Interviewer: The target is a putative translation regulator of the IMPACT family (UPF0029 domain) from Campylobacter, possibly one domain of a longer protein. Its sequence is: MFLIDKEFNGELEIKKSKFLAFLAPYSHFHSLKAELKIKHEKSAHIVWAYRYLNDFGQIVENSSDDGEPKGSSAPAVLNTLRGADLINACCLVVRYFGGIKLGIGGLARAYGTSANTAILATSGHLIQYIKKENFCLVVPFSLISRIEHFSRTNNFSFNQNFIQNGCEFSFMLSDEQKEILSKFAKGLNLKF
The binder is a 64-residue minibinder, and its starting sequence is: QRNREILIRLLRNLISLLRSLIRELRRARRSGSSSSSEEAEEVLEMIAIVIKMIIKIIRKLRSQ

The two are predicted to dock like this:
């Protein structure tokens, strides 16, 4: 699974219709949709799709044809996100009608291809999604600095909660990072 | 590399689309009606676009 951390654009023109694709992090979806509605108020349609992970690690998908014939457009855009294995991402496609009608198959192909031009623009800018889970470690006061130093040296993200007998460290770690920290902690005689 | 993986995924998807377009072109040409002649022109235009994208991706893969 891949992530993006900024917006990417693409476009397609076919039969004088113009399709403008906007690929963005899912966190931008509502603001970008509102912005495009204002900026492109004379557009015929703003078709969109998104894919994100919820708090339970489940993929949540949704899409809208935005007044195009039902099923003609949004499934094609969603399928491009699936085919690229993009997560926490949305794609919005603004269409300007060119006076020549496209058939249902033509619309699906045009919307999907416009989204693919935006995905191609991500080349060199993709972030690999690495699943991270919470990992807790209770550390006596004498070892706090050693755990802090090791964690910062390895770029482990952590929070601290001071308790009666030391500090509770809460990490967000991948499986590999857990293995590394566990090995270090065992060398310090920490139990977990 | 993650850049190579996305380019391979896009290439796979575009080749699948190209095959579908070629099938649709053959169907439209067999029909012979004026509406299917206009559909064939649309499909040909899309084929040209998809081929250009495929070539661009292949060039990027070869430069890696």
């Amino acid at each position: 699974m891949f992530l993006i951390d900024k917006e990417f654009n693409g476009e397609l023109e076919i039969k004088k219709s113009k399709f403008l694709a906007f690929l963005a992090p899912y966190s931008h979806f509502h603001s970008l949709k509102a912005e495009l509605k204002i900026k492109h108020e004379k557009s015929a349609h703003i078709v969109w799709a998104y894919r994100y992970l919820n708090d339970f690690g489940q993929i949540v998908e949704n899409s809208s044809d935005d007044g195009e014939p039902k099923g003609s457009s949004a499934p094609a855009v969603l399928n491009t996100l699936r085919g690229a294995d993009l997560i926490n991402a949305c794609c919005l496609v603004v269409r300007y009608f060119g006076g020549i009608k496209l058939g249902i198959g033509g619309l699906a192909r045009a919307y999907g291809t416009s989204a693919n031009t935006a995905i191609l623009a991500t080349s060199g800018h993709l972030i690999q999604y690495i699943k991270k889970e919470n990992f807790c470690l209770v550390v006596p006061f004498s070892l706090i600095s050693r755990i802090e130093h090791f964690s910062r040296t390895n770029n482990f993200s952590f929070n601290q909660n001071f308790i009666q007998n030391g500090c509770e460290f809460s990490f967000m770690l991948s499986d590999e990072q857990k293995e590394i920290l566990s090995k270090f902690a065992k060398g310090l005689n920490l139990k977990f | 590399q993650r850049n190579r993986e996305i380019l391979i995924r896009l290439l796979r998807n575009l080749i699948s689309l190209l095959r579908s377009l070629i099938r649709e072109l053959r169907r439209a040409r067999r029909s012979g009606s004026s509406s299917s002649s206009e559909e064939a022109e649309e499909v040909l235009e899309m084929i040209a676009i998809v081929i250009k994208m495929i070539i661009k991706i292949i060039r990027k893969l070869r430069s890696q």
Where do they meet?

Designer: Two binder helices lie across target helices containing Gly83 to Arg109 and Ala110 to Thr122, the strand at Leu12 to Ile14, and nearby loops. Binder helix 1 runs from the target's Phe2 and Leu126 towards Arg109; helix 2 covers Leu12, Ile14, Thr117 and Leu120. The structures are modelled, and every verdict on binding is a prediction drawn from the modelled interface, not a measurement.

Interviewer: Should I expect Arg2Met with Ile49Asn to leave binding to the target intact, or change it?

Designer: Change it, for the much worse, by prediction; the parent sequence stays. There, binder Arg2 packs against the target's Phe2, Leu126 and Gln128 and hydrogen-bonds to Leu126's backbone, while Ile49 covers Leu12. The new side chains have no reliable modelled placement, so the contacts can't explain the drop or divide the blame.

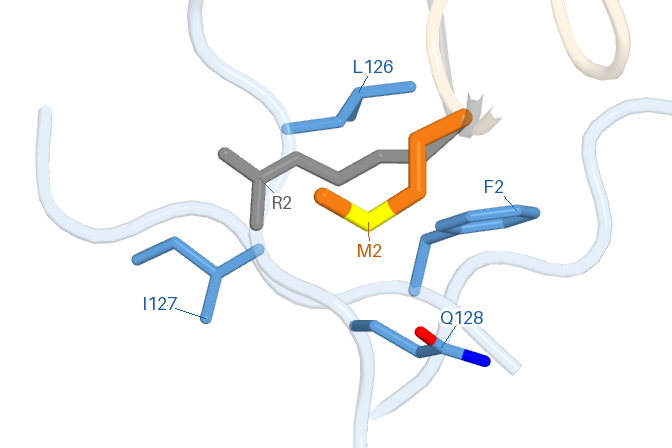
Binder change Arg2Met near target residues Phe2, Leu126 and Gln128, with the old side chain gray, the new one orange and the target blue. In every panel, a dashed line is a polar contact in that particular model; only those that persist from model to model count as bonds in the text.

Interviewer: Does the Arg2Trp and Ile6Val variant enhance binding of the binder to the target?

Designer: No, it is predicted to reduce binding greatly, so the parent sequence is kept. Ile6 sits on the target's Ala84, Ile119 and Leu126. Valine is smaller and may fill that greasy site less well, but again the model gives no dependable placement, and Arg2 changes too.

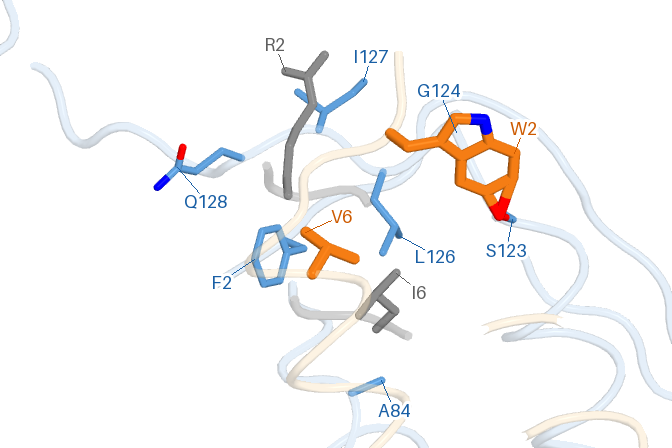
Binder changes Arg2Trp and Ile6Val near target residues Phe2, Ala84 and Leu126.

Interviewer: What's Ile6Phe with Met53Ile likely to do to binding?

Designer: Likely enhance it, by a large predicted margin, so this becomes the parent sequence. Phe6 gives up Ala84 but reaches the target's Phe2 while keeping Ile119 and Leu126. Ile53 keeps Thr117 and loses Asn116. Elsewhere, binder Asn3 gains a hydrogen bond to Ser123, and Asn13 one to Gly83's backbone. The larger aromatic ring probably suits this greasy patch, though the pair was not separated.

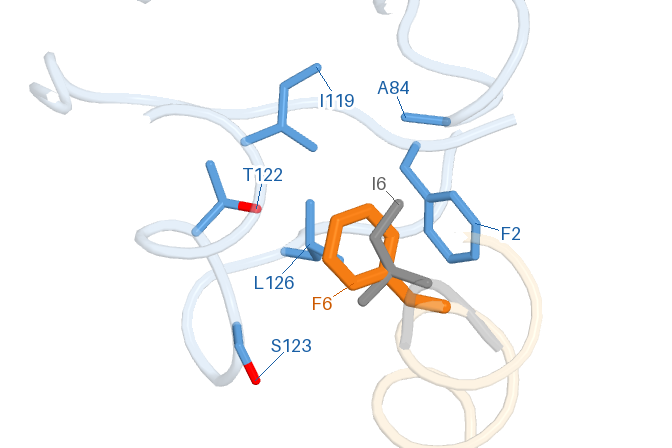
Binder change Ile6Phe near target residues Phe2, Ala84, Ile119 and Leu126.

Interviewer: True or false: with Leu14Val and Glu42Lys, the binder no longer binds the target as well as the parent sequence.

Designer: True, it is predicted to bind less well, and the parent stays. Glu42 had a salt bridge with the target's Arg109 and a hydrogen bond to Gly103's backbone. Lys42 bonds to Lys101's backbone instead, and its positive charge probably sits poorly near Lys15 and Arg109. The shorter Val14 also loses most of Leu14's contact with Asn116.

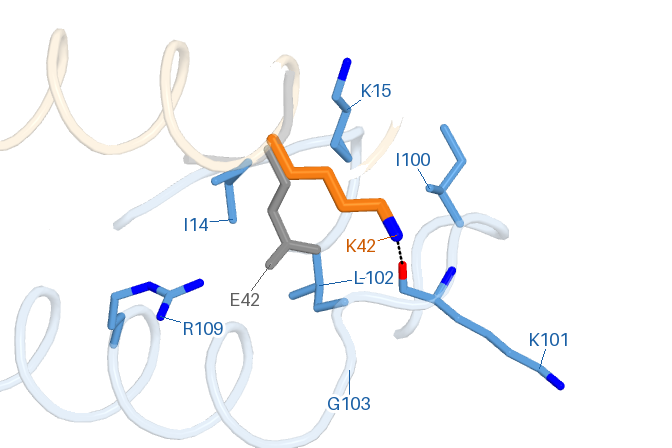
Binder change Glu42Lys near target residues Lys15, Lys101, Gly103 and Arg109.

Interviewer: How does Gln1Ser with Arg2Val look for binding?

Designer: Promising: binding is predicted to improve, and this candidate becomes the parent sequence. Residue 1 has no steady target contact before or after. Arg2 packed on and hydrogen-bonded to the target's Gln128; Val2 drops that bond but packs on both Phe2 and Gln128. Greasy contact with Phe2 may explain the gain, though the two changes came together.

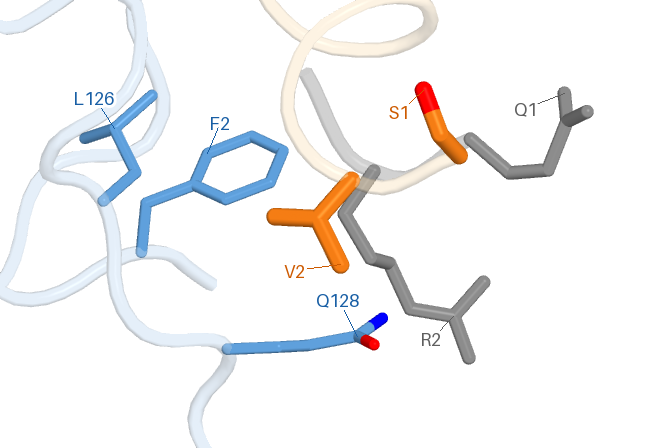
Binder changes Gln1Ser and Arg2Val near target residues Phe2, Leu126 and Gln128.

Interviewer: Does Met46Leu with Lys56Glu improve complementarity at the interface with the target?

Designer: No, binding is predicted to worsen, so the parent stays. Met46 packs on the target's Ile14, Arg109, Ala110 and Thr113; Leu46 gains Leu12 but loses Thr113. Glu56 packs on Leu120, which Lys56 only grazed. Meanwhile Glu42 loses its hydrogen bond to Gly103's backbone, a possible cost of the rearrangement.

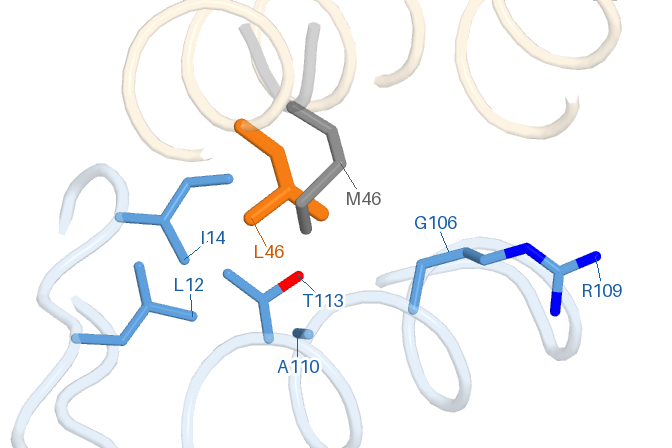
Binder change Met46Leu near target residues Leu12, Ile14, Arg109 and Thr113.

Interviewer: Should I expect Phe6Arg with Arg9Gln to leave binding to the target intact, or change it?

Designer: Change it, for the much worse, by prediction; the parent is retained. Phe6 rests on the target's Phe2, Ile119 and Leu126, where a charged arginine is probably unwelcome. Arg9 forms a salt bridge with Asp85, which neutral glutamine cannot. The new side chains have no trustworthy placement, so their separate effects remain unknown.

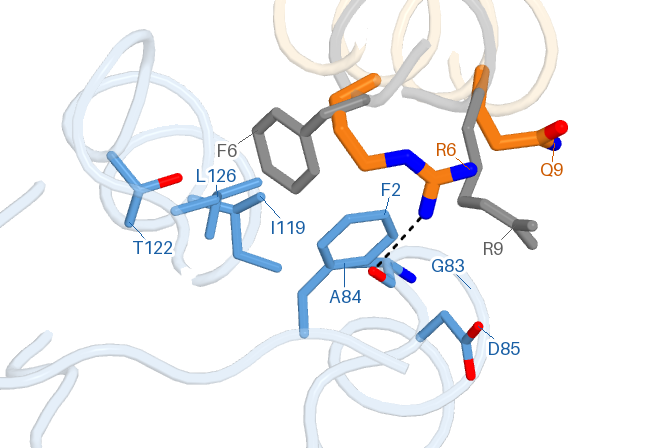
Binder changes Phe6Arg and Arg9Gln near target residues Phe2, Asp85, Ile119 and Leu126.

Interviewer: Does the Met46Leu and Ile55Arg variant enhance binding of the binder to the target?

Designer: No, it is predicted to reduce binding, and the parent stays. Leu46 keeps all of Met46's target contacts here and adds Leu12, while residue 55 touches nothing steadily either way. The losses are elsewhere: Asn3's packing on Ser123, Ile53's on Thr117, and Glu42's bond to Gly103's backbone. Why these changes disturb them isn't clear.

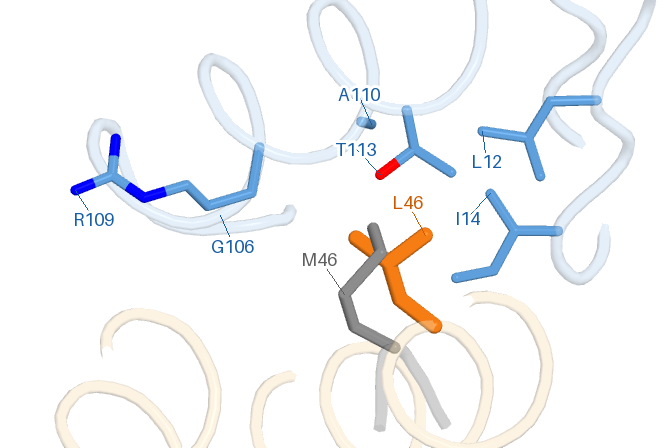
Binder change Met46Leu near target residues Leu12, Ile14, Ala110 and Thr113.

Interviewer: What's Glu42Gln with Ile49Asn likely to do to binding?

Designer: Likely nothing much; the prediction is about level, and the parent is carried on. Gln42 keeps Leu102, adds Lys15, and hydrogen-bonds to Lys101's backbone rather than Gly103's. Asn49 keeps the target's Leu12 and loses Ile14, but gains a hydrogen bond to Glu13's backbone. The new polar contacts may offset what is lost.

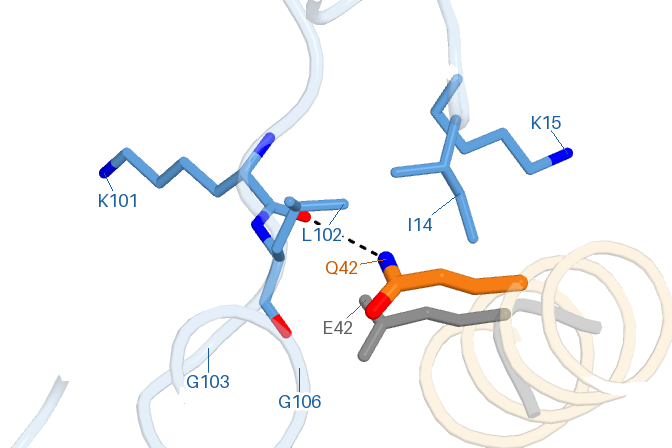
Binder change Glu42Gln near target residues Lys15, Lys101, Leu102 and Gly103.

Interviewer: True or false: with Leu21Trp and Glu42Ala, the binder no longer binds the target as well as the parent sequence.

Designer: True, it is predicted to bind less well, so the parent stays. Trp21 keeps the target's Arg109 and adds Gly106. Ala42, however, only grazes its neighbours and cannot make Glu42's side-chain hydrogen bond to Gly103's backbone. That loss probably outweighs the added bulk at 21, although neither change was tried alone.

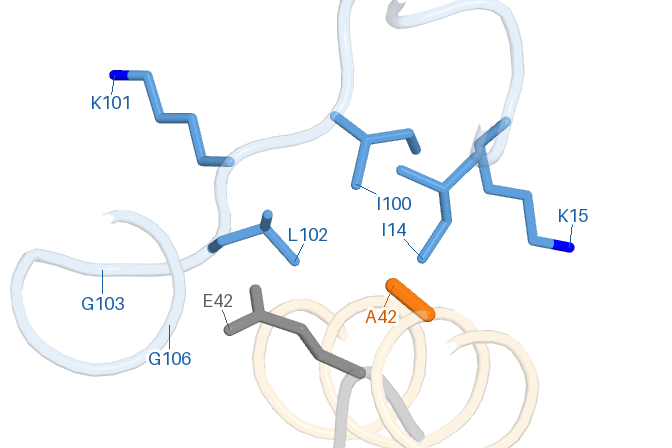
Binder change Glu42Ala near target residues Ile14, Lys15, Leu102 and Gly103.

Interviewer: How does Arg9Phe with Leu10Ile look for binding?

Designer: Poor: binding is predicted to deteriorate sharply, and the parent is kept. Arg9 packs on the target's Gly83 and Ala84 and pairs with Asp85; phenylalanine has no charge to offer that aspartate. Leu10 covers Ile119 and Leu120. Neither replacement is placed reliably, so the salt bridge is only a likely part of the story.

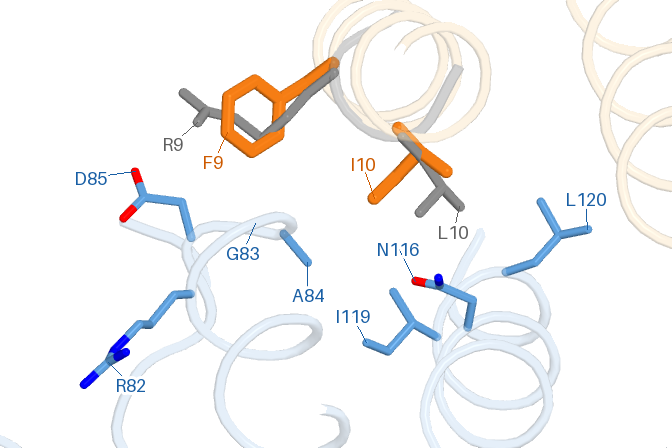
Binder changes Arg9Phe and Leu10Ile near target residues Ala84, Asp85, Ile119 and Leu120.

Interviewer: Does Asn3Tyr with Glu42Asp improve complementarity at the interface with the target?

Designer: No, binding is predicted to worsen greatly; the parent stays. Tyr3 keeps its contacts with the target's Ser123 but loses Asn3's hydrogen bond to Gly124's backbone. Asp42 pairs with Lys15 and gives up Leu102 and Gly103, perhaps because its side chain is shorter. Glu45's bond to Lys15's backbone disappears as well.

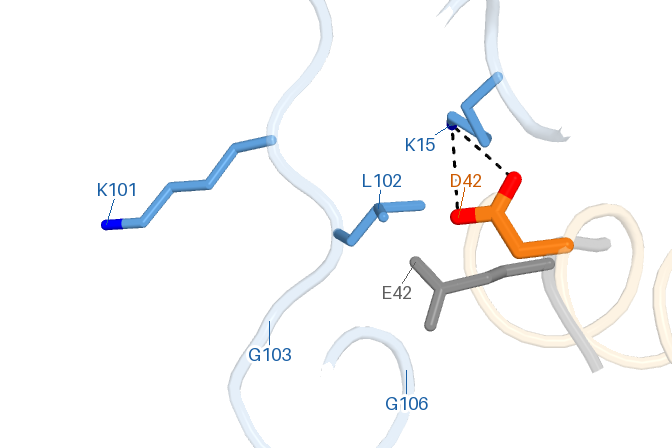
Binder change Glu42Asp near target residues Lys15, Leu102 and Gly103.

Interviewer: Should I expect Leu21Glu with Glu45Ala to leave binding to the target intact, or change it?

Designer: Change it, for the worse, by prediction, so the parent remains. Glu21 gains a salt bridge with the target's Arg109, and Glu42 gains one with Lys15. Ala45 still packs on Ile14 but cannot make Glu45's side-chain bond to Lys15's backbone. That loss may matter, yet the contacts don't settle why two new salt bridges fail to compensate.

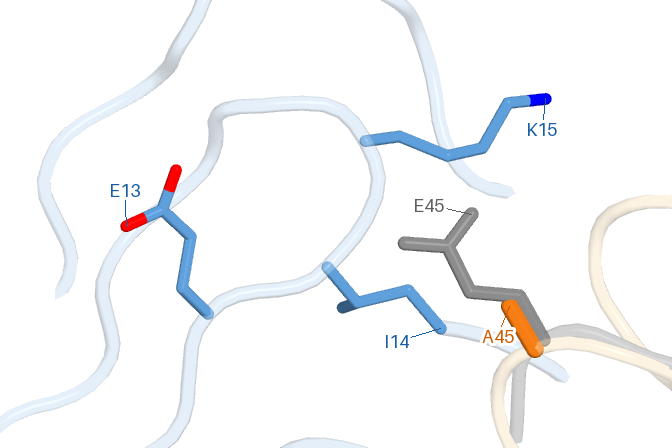
Binder change Glu45Ala near target residues Glu13, Ile14 and Lys15.

Interviewer: Does the Glu5Val and Val43Asp variant enhance binding of the binder to the target?

Designer: No, binding is predicted to be about unaltered, and the parent is carried on. Val5 only grazes the target's Phe2, where Glu5 packed. Asp43 forms a salt bridge with Arg109, which Val43 barely met. One may balance the other.

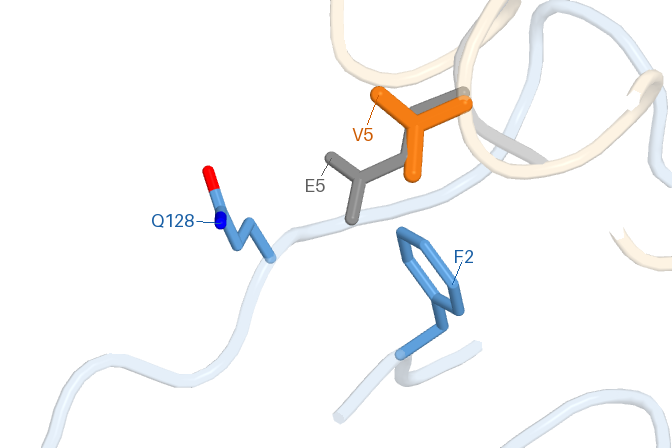
Binder change Glu5Val near target residues Phe2 and Gln128.

Interviewer: What's Asn13Tyr with Ile49Ala likely to do to binding?

Designer: Likely diminish it, and by a lot, according to the prediction; the parent stays. Asn13 hydrogen-bonds to the backbone of the target's Gly83. Tyr13 loses that bond and spreads over Asn79, Thr80 and Gly83. Small Ala49 merely grazes Leu12 and no longer packs on Ile14. Both losses plausibly contribute, in unknown shares.

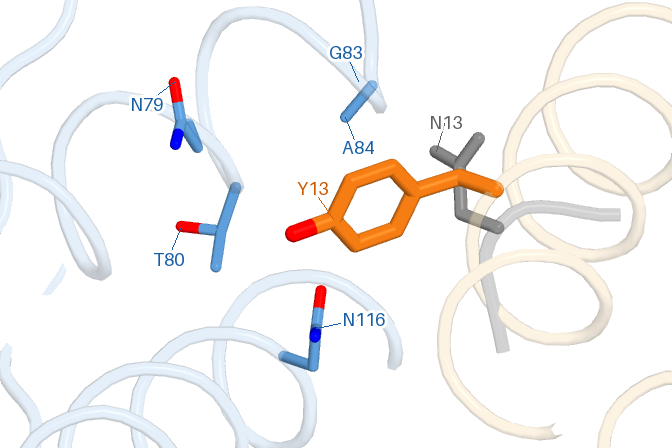
Binder change Asn13Tyr near target residues Asn79, Thr80 and Gly83.

Interviewer: True or false: with Glu5Tyr and Phe6Ile, the binder no longer binds the target as well as the parent sequence.

Designer: True, it is predicted to bind less well, so the parent stands. Tyr5 still packs on the target's Phe2, as Glu5 did. Ile6 regains Ala84 and keeps Ile119 and Leu126, but loses Phe2. Losing the aromatic ring at 6 is a likely reason, with the change at 5 as a caveat.

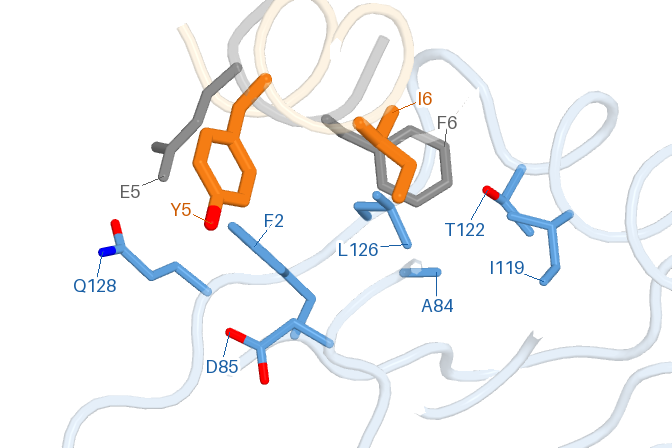
Binder changes Glu5Tyr and Phe6Ile near target residues Phe2, Ala84, Ile119 and Leu126.

Interviewer: Which sequence comes out best?

Designer: The parent carrying Gln1Ser, Arg2Val, Ile6Phe and Met53Ile, predicted to bind far better than the start: SVNREFLIRLLRNLISLLRSLIRELRRARRSGSSSSSEEAEEVLEMIAIVIKIIIKIIRKLRSQ

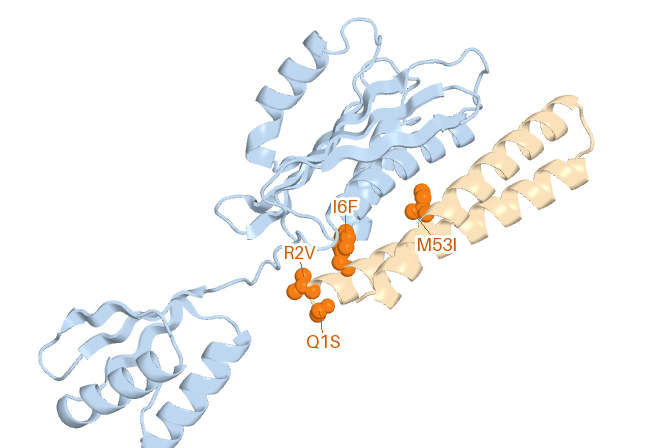
The whole modelled complex, with the target pale blue, the binder pale orange, and the side chains that differ from the start as orange spheres.

Interviewer: So what does this target want from a binder?

Designer: The predictions favor a greasy end on helix 1: phenylalanine at 6, against the target's Phe2, Ile119 and Leu126, with valine at 2 beside it. Valine, isoleucine and arginine at 6 all appear in weaker candidates. Next to that patch, keep Arg9 for Asp85, and asparagines at 3 and 13 for the backbones of Gly124 and Gly83.

On helix 2, they favor glutamate at 42, reaching Gly103's backbone. Lysine, alanine and aspartate there accompany losses, while glutamine comes out level. Glu45 serves Lys15's backbone, and Met46 looks preferable to leucine. Position 49 suits isoleucine, though asparagine is tolerated alongside Gln42. Position 5 seems forgiving.

Avoid charge in the greasy patch, positive charge near Lys15 and Arg109, and trading a side chain that bonds to the target's backbone for bulk alone. Since every candidate paired two changes, these are leanings, not isolated effects.